# Designing a nanobody against a Babesia selenoprotein F/M domain-containing protein

This site on a Babesia selenoprotein F/M domain-containing protein poses a problem of mixed chemistry. Its largely helical surface sets acidic side chains beside arginines and hydrophobic residues, so a binder must cover the greasy patches and pair with charges without repelling their neighbours.

Target sequence: MRSNAAKRIDRMLTFRPMPLNQLKKIEVTYARNNECVSDFVRDLVPLMAYGNKHIVFRTKTVEAEEEEYCALSLNSGSNTTLNLKLYRYPLQILQRILDIAGTEAEDTRNS

Starting nanobody: QVQLQESGGGLVQPGGSLRLSCAASGTPISLLALGWYRQAPGKERELVASINLLDITEYAESVEGRFTISRDNVKNTLYLQMNSLKPEDTAMYYCRDRLRNSWGQGTQVTVSS

Backbone model:
Amino acid sequence: MRSNAAKRIDRMLTFRPMPLNQLKKIEVTYARNNECVSDFVRDLVPLMAYGNKHIVFRTKTVEAEEEEYCALSLNSGSNTTLNLKLYRYPLQILQRILDIAGTEAEDTRNS
Amino acid sequence: QVQLQESGGGLVQPGGSLRLSCAASGTPISLLALGWYRQAPGKERELVASINLLDITEYAESVEGRFTISRDNVKNTLYLQMNSLKPEDTAMYYCRDRLRNSWGQGTQVTVSS
Repeated sequence: MRSNAAKRIDRMLTFRPMPLNQLKKIEVTYARNNECVSDFVRDLVPLMAYGNKHIVFRTKTVEAEEEEYCALSLNSGSNTTLNLKLYRYPLQILQRILDIAGTEAEDTRNS
Repeated sequence: QVQLQESGGGLVQPGGSLRLSCAASGTPISLLALGWYRQAPGKERELVASINLLDITEYAESVEGRFTISRDNVKNTLYLQMNSLKPEDTAMYYCRDRLRNSWGQGTQVTVSS
């Protein structure tokens, strides 16, 4: 992702609530020892939920050897699943969610 | 990018107090999920205290009741107030932005007679 995506994330963190109108449900299944996802759940999920009461949030912890994923359900009926073992820090996960379900997403994903 | 600079470390006697500071630049501190970590020689770096964007704090059991994490959004600075210091608190102390995986350079705290 380009530096423009990083600037977009900074604006979303300062502009509350986040523009997640397309998101209906988010389900996060992760191991407690995955520090990246644990930090995402603890620190970013509450910010996503602020002012977005239409979103259903589900979180579940699993053992380290099990699959870790984030399932996104959109109002359109589309579903997307993110492999949470691929991310190294929490803002990468938020960037991806905003790309998929944000109403202000930039078209930088298809290059 | 986020840059973090610790200060306030030093030599203190057991039972004494110190306040560590972590000055942040590049991003308002209110947008950071921050933690203080420490590393004694030969040991793993460990979380001491954390504060998230909603001001929810957590502490390691070994420091609970003695250490207090806080931040000043105007000065863009994170603090760790350390009271009732013990020799086992001797370590290099680091601040970290957990959301961007950015670390400061560290400040040494030594608790000794």

Every structure and binding outcome here is computed rather than measured. Numbering is sequential along each chain, with no antibody scheme. Residues belong to the binder unless labelled as the target's. Each mutant is made from, and compared with, the working design, meaning the best so far.

## Mutant 1

Ala33 to Glu in CDR1 accompanies Arg98 to Trp in CDR3. Ala33 rests against target Asp43, while Arg98 forms a salt bridge with target Asp39 and lies against the like-charged target Arg42.

What happens to predicted binding is that it drops sharply. No reliable pose emerges. Placing an acid beside target Asp43 and removing a salt bridge could each be responsible.

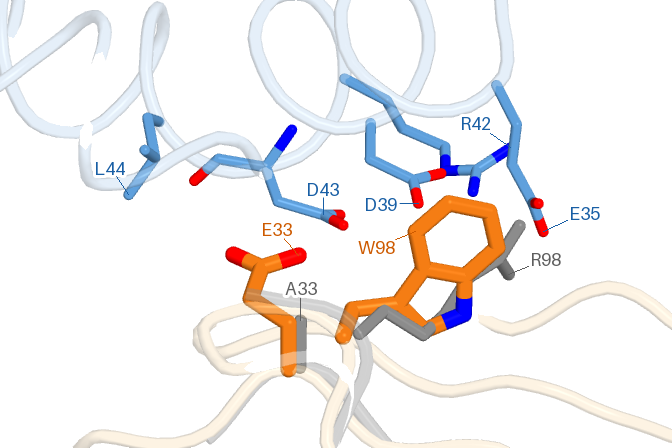
Ala33 to Glu and Arg98 to Trp overlaid on the earlier pose, with old side chains gray, new ones orange, and target residues including Asp39, Arg42 and Asp43 blue. The close-ups each come from a single predicted structure, whose polar contacts are dashed; only those that persist from model to model count as bonds in the text.

## Mutant 2

Arg98 to Lys keeps a positive charge beside target Asp39 and Arg42.

The predicted binding verdict is steady, and the starting design stays. Lys98 bridges target Asp39 and Asp43, and framework Tyr37 gains a hydrogen bond to target Glu35. Target Arg42 remains close, so either cation probably meets a similar mix of attraction and repulsion.

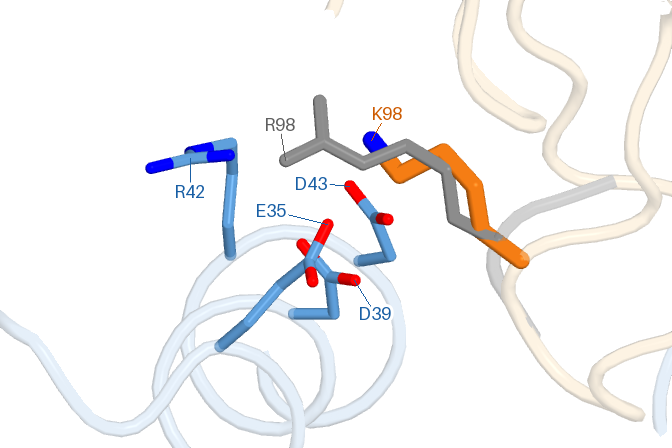
Arg98 to Lys beside target Glu35, Asp39, Arg42 and Asp43.

## Mutant 3

Leu31 to Gly and Leu99 to Ala trim two hydrophobic side chains. Leu31 in CDR1 contacts target Leu13 and Thr14, and Leu99 in CDR3 contacts target Leu44 and Leu91.

Modelled with the target, this mutant is seemingly a weaker binder. Its placement is uncertain. Lost hydrophobic packing is a plausible cause, though neither mutation is isolated.

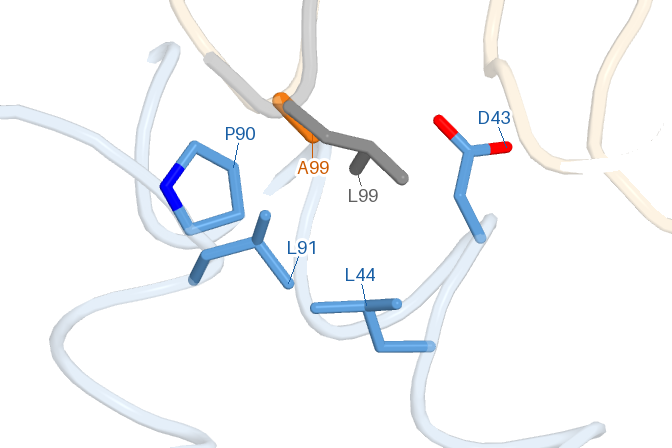
Leu99 to Ala overlaid on the earlier pose, near target Leu44, Pro90 and Leu91.

## Mutant 4

Ser50 to Glu and Asn52 to Ser both alter CDR2. Ser50 has no consistent partner, and Asn52 only grazes target Arg42 and Asp43.

Modelling suggests better binding, and both mutations enter the working design. Glu50 forms a salt bridge with target Arg42, while Ser52 makes no lasting contact. The longer, acidic side chain plausibly helps by reaching the arginine, but the change at 52 may contribute too.

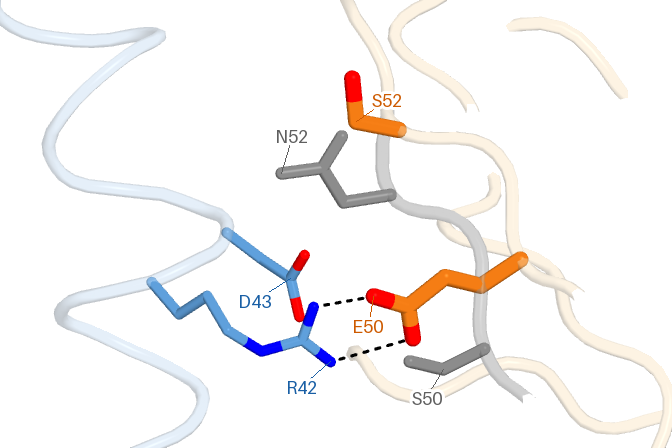
Ser50 to Glu and Asn52 to Ser beside target Arg42 and Asp43.

## Mutant 5

Leu54 to Ile is paired with Arg98 to Ile. Leu54 in CDR2 lies against target Arg16, Pro46, Leu47 and Tyr50. Arg98 now bridges target Asp43, close to target Arg42.

In this mutant, the predicted bond with the target is far weaker than in the working design. The model settles on no pose. Isoleucine cannot pair with an acid at 98, and its branch next to the backbone may disturb packing at 54.

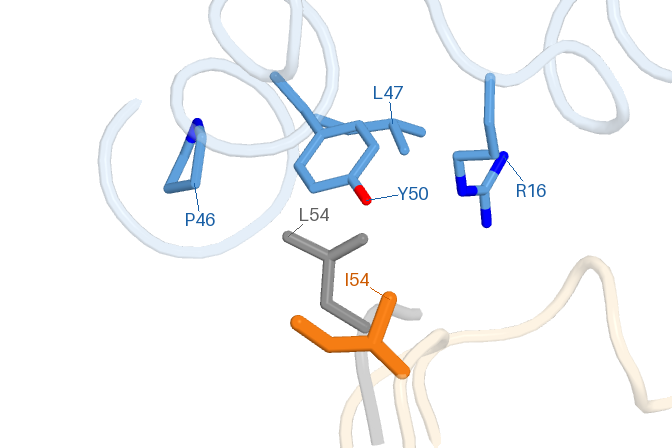
Leu54 to Ile overlaid on the earlier pose, near target Arg16, Pro46, Leu47 and Tyr50.

## Mutant 6

Leu99 to Val and Arg100 to Lys change neighbours in CDR3. Leu99 touches target Leu44 and Leu91, sharing a backbone-to-backbone hydrogen bond with the latter. Arg100 bridges target Asp10 and leans on target Leu91.

The computed outcome is a greatly destabilized complex, with no dependable pose. Both replacements keep their chemical class but are shorter, so lost reach may matter at either position.

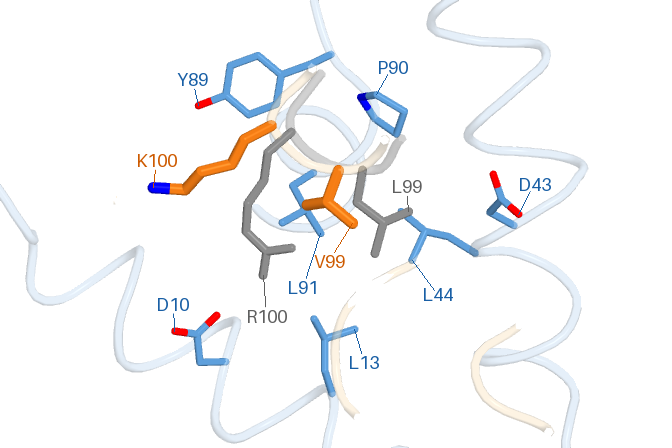
Leu99 to Val and Arg100 to Lys overlaid on the earlier pose, near target Asp10, Leu44 and Leu91.

## Mutant 7

Leu53 to Thr and Leu99 to Asn make two positions polar. The backbone of Leu53 in CDR2 hydrogen-bonds to target Arg16, and Leu99 sits against target Leu44 and Leu91.

What happens to predicted binding is that it falls steeply. New contacts cannot be assigned. Asparagine is near leucine in size, but burying its amide against leucines is probably costly. Thr53 may share the blame.

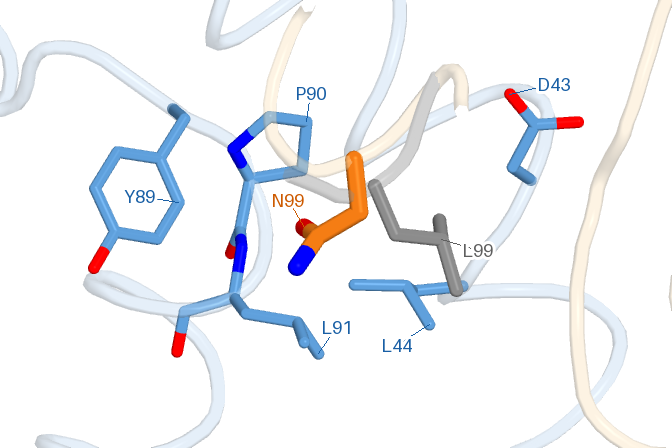
Leu99 to Asn overlaid on the earlier pose, near target Leu44, Pro90 and Leu91.

## Mutant 8

Thr27 to Lys comes with Leu99 to Ile. Thr27 in CDR1 has no regular target contact, whereas Leu99 meets target Leu44 and Leu91.

The predicted binding verdict is much worse, and the pose is unreliable. Isoleucine matches leucine in size and greasiness, which hints that shape matters at 99, although the added charge at 27 cannot be excluded.

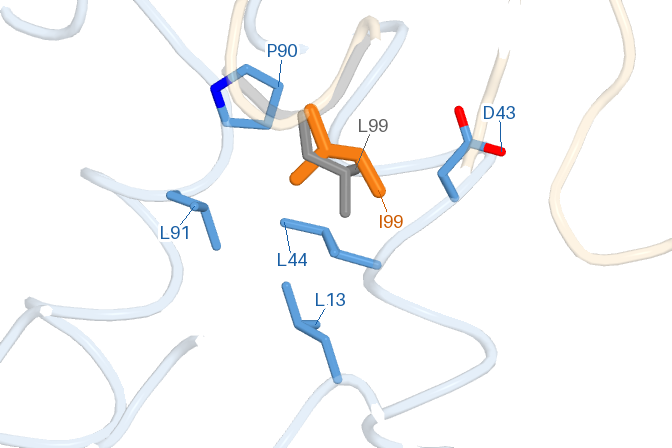
Leu99 to Ile near target Leu44, Pro90 and Leu91.

## Mutant 9

Ala33 to Ile enlarges a residue that just brushes target Asp43. Glu50 to Asn neutralizes the salt-bridge partner of target Arg42.

Modelled in the complex, this mutant appears to bind more weakly. Ile33 presses on target Asp39 and Asp43, and Asn50 hardly reaches target Arg42. Arg96 switches its bridge from target Asp39 to Glu35, and Arg98 loses its bridge to target Asp43. The added packing apparently fails to repay the lost charge pairs.

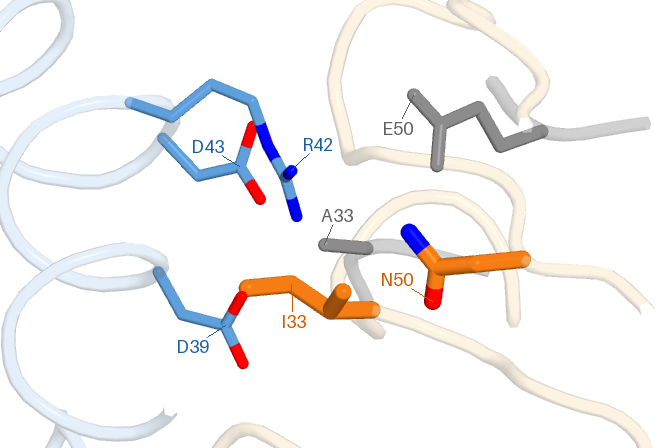
Ala33 to Ile and Glu50 to Asn beside target Asp39, Arg42 and Asp43.

## Mutant 10

Arg100 to Ser replaces the long side chain that bridges target Asp10 and rests on target Leu91.

Modelling suggests better binding, so Ser100 joins the working design. Serine only skims target Tyr89 and Leu91, but the pose shifts. Leu31 moves from target Leu13 onto target Met12 and Phe15, the Leu53 backbone gains a hydrogen bond to target Arg8, and Arg96 loses its bridge to target Asp39. A small residue may let the nanobody settle into a fit worth more than the lost salt bridges.

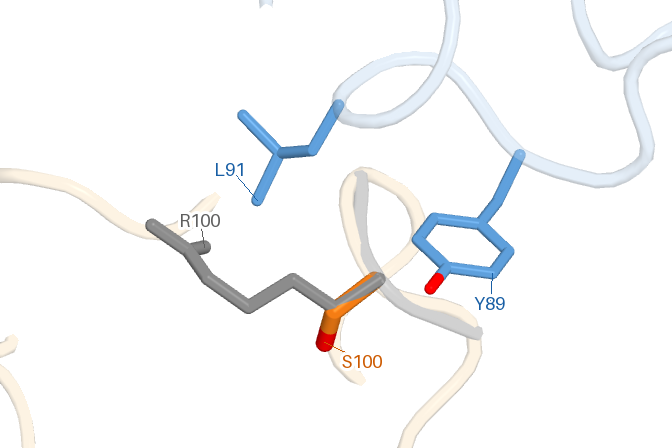
Arg100 to Ser near target Tyr89 and Leu91, with the old binder overlaid on the new pose.

## Mutant 11

Leu53 to Gly removes a side chain lying against target Asp43. This residue's backbone hydrogen-bonds to target Arg8 and Asp43.

In this mutant, the bond with the target is predicted to be far weaker than in the working design. No clear pose results. Glycine could still make backbone hydrogen bonds, so the likely cost is lost packing or a looser CDR2.

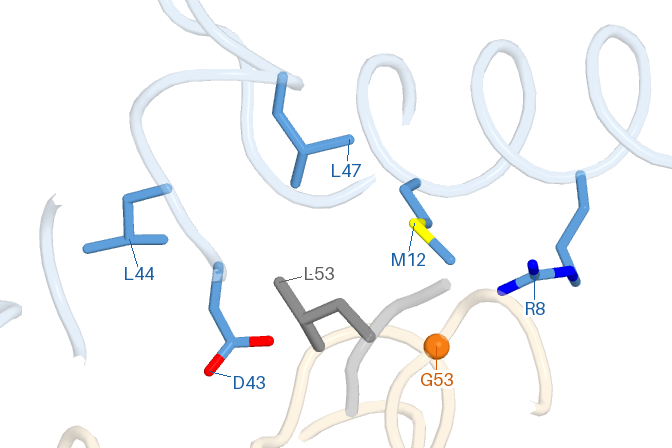
Leu53 to Gly overlaid on the earlier pose, near target Arg8, Met12 and Asp43.

## Mutant 12

Glu58 to Trp is combined with Leu99 to Met. Glu58 in CDR2 makes marginal contact with target Arg42. Leu99 nestles against target Leu44, Pro90 and Leu91, keeping its backbone hydrogen bond.

The computed outcome is a much less stable complex, with no trustworthy placement. Flexible methionine may fill leucine's place poorly, or tryptophan may be too bulky at 58.

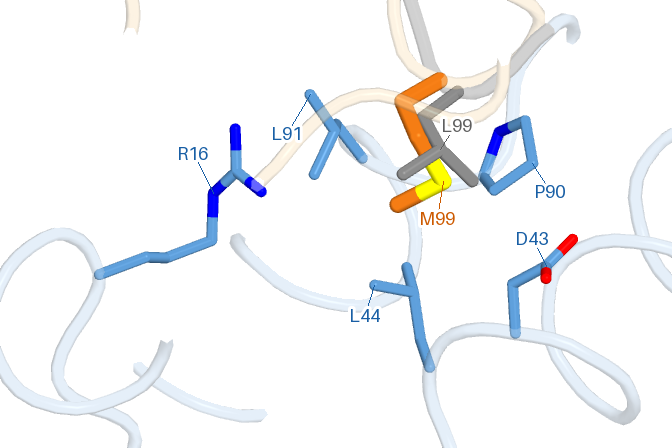
Leu99 to Met overlaid on the earlier pose, near target Leu44, Pro90 and Leu91.

## Mutant 13

Arg98 to Lys and Asn101 to Gly both alter CDR3. Arg98 now contacts and bridges target Asp39, and Asn101 lies against target Tyr89.

What happens to predicted binding is that it rises, and both mutations are carried forward. Lys98 bridges target Glu35 as well as Asp39, Tyr37 gains packing against target Glu35, and Gly101 scarcely meets target Tyr89. Lysine alone makes no clear difference in mutant 2, so the gain may come from glycine's flexibility, from lysine in the shifted pose, or from both.

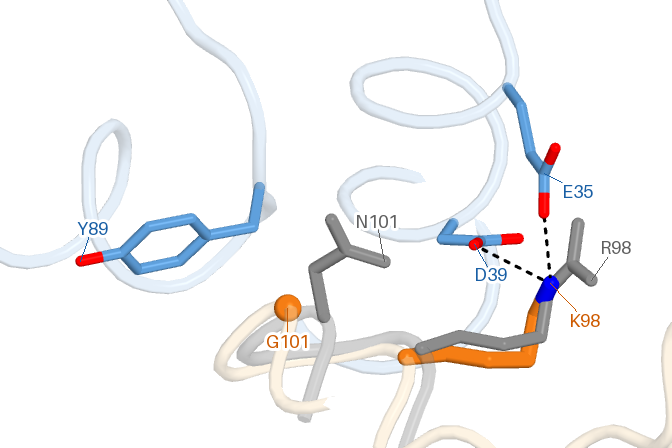
Arg98 to Lys and Asn101 to Gly beside target Glu35, Asp39 and Tyr89.

## Mutant 14

Leu31 to Phe puts an aromatic ring where leucine touches target Met12 and Phe15.

The predicted binding verdict is about the same, and Leu31 stays. Phe31 meets the same two residues, suggesting that this patch accepts either hydrophobic shape without rewarding extra size.

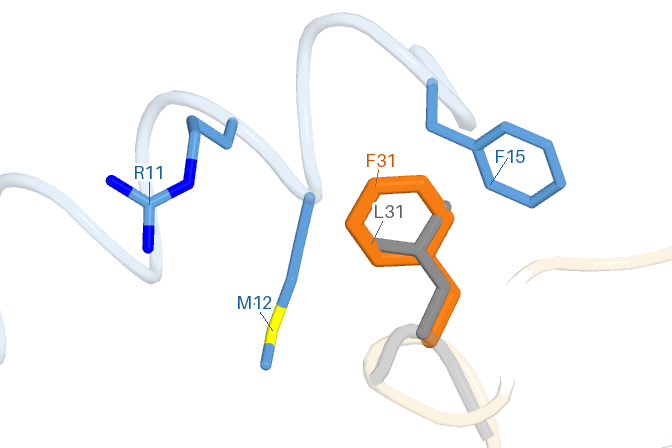
Leu31 to Phe beside target Arg11, Met12 and Phe15.

## Mutant 15

Ser52 to Arg puts a long cation where serine lightly touches target Arg42 and Asp43.

Modelled with the target, this mutant is seemingly a far weaker binder. Arg52 presses on both residues, bringing its charge close to target Arg42. The pose shifts: Leu31 leaves target Met12 and Phe15 for Leu13, and Ser30 loses its backbone hydrogen bond to target Arg8. Crowding and repulsion probably displace the binder.

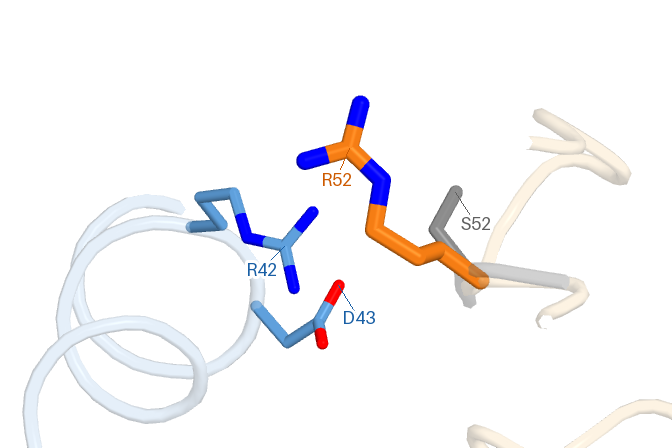
Ser52 to Arg near target Arg42 and Asp43, with the old binder overlaid on the new pose.

## Mutant 16

Ser52 to Asp adds an acid at the edge of target Arg42 and Asp43. Asp55 to Glu lengthens a CDR2 residue that bridges target Arg8.

Modelling suggests much poorer binding and yields no convincing pose. Asp52 may repel target Asp43, or the extra carbon at 55 may misalign the salt bridge.

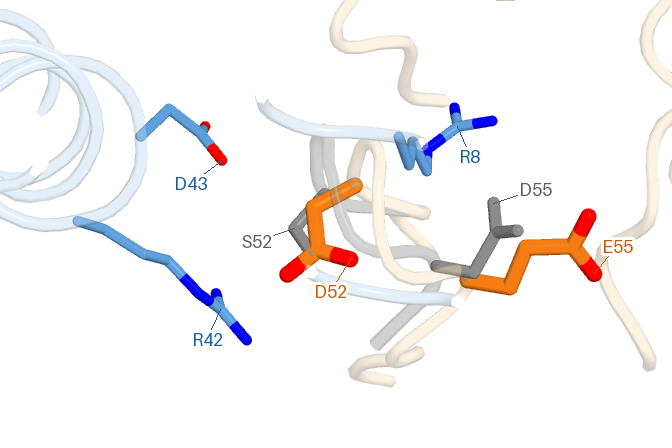
Ser52 to Asp and Asp55 to Glu overlaid on the earlier pose, near target Arg8, Arg42 and Asp43.

## Mutant 17

Lys98 to His swaps the cation bridging target Glu35 and Asp39 for a shorter, mostly neutral side chain.

In this mutant, the predicted bond with the target is far weaker than in the working design. His98 hydrogen-bonds to target Arg42, but both salt bridges disappear, as do the contacts of Tyr37 with target Glu35. The acidic patch seems to need a positive charge here.

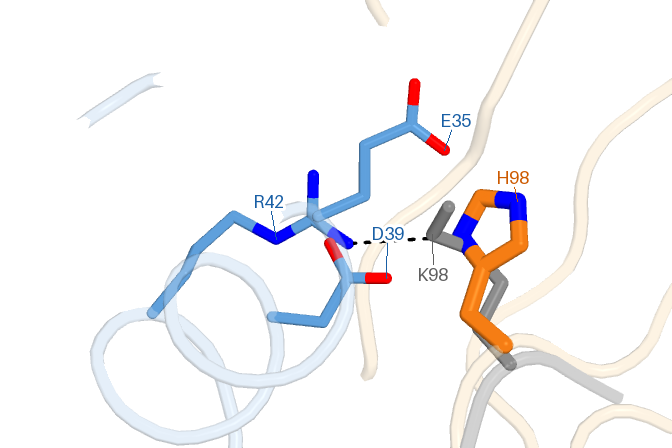
Lys98 to His beside target Glu35, Asp39 and Arg42.

## The final design

The best design is mutant 13, which carries Ser50 to Glu, Asn52 to Ser, Arg98 to Lys, Arg100 to Ser and Asn101 to Gly. It is predicted to bind far better than the starting nanobody, with a confidently modelled interface.

Final sequence: QVQLQESGGGLVQPGGSLRLSCAASGTPISLLALGWYRQAPGKERELVAEISLLDITEYAESVEGRFTISRDNVKNTLYLQMNSLKPEDTAMYYCRDKLSGSWGQGTQVTVSS

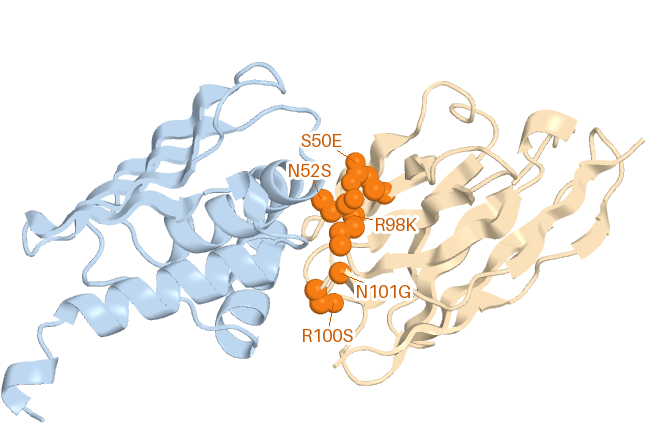
The final complex, with the target pale blue, the binder pale orange and side chains that differ from the start as orange spheres.

## What this target wants

The predictions favor leucine at binder position 99, set against target Leu44, Pro90 and Leu91. Every mutant replacing it fares worse in the models, though each also carries a second mutation. Leu53, whose importance is tested alone, contacts target Met12 and Asp43 while its backbone bonds to target Arg8 and Asp43. Leu54 covers target Arg8 and Ile9, and position 31 accepts leucine or phenylalanine against target Met12 and Phe15.

Around this packing, the predictions favor matched charges. Lys98 bridges target Glu35 and Asp39, with Arg96 and Tyr37 also engaging the glutamate. Glu50 pairs with target Arg42, and Asp55 with target Arg8.

Small residues are favored at 52 and 100, even at the price of a salt bridge at 100. The models argue against neutral residues at 98, glycine at 53 and arginine at 52. Less certainly, because the mutations are paired, they also disfavor an acid at 52 and larger side chains at 33, both beside target Asp43.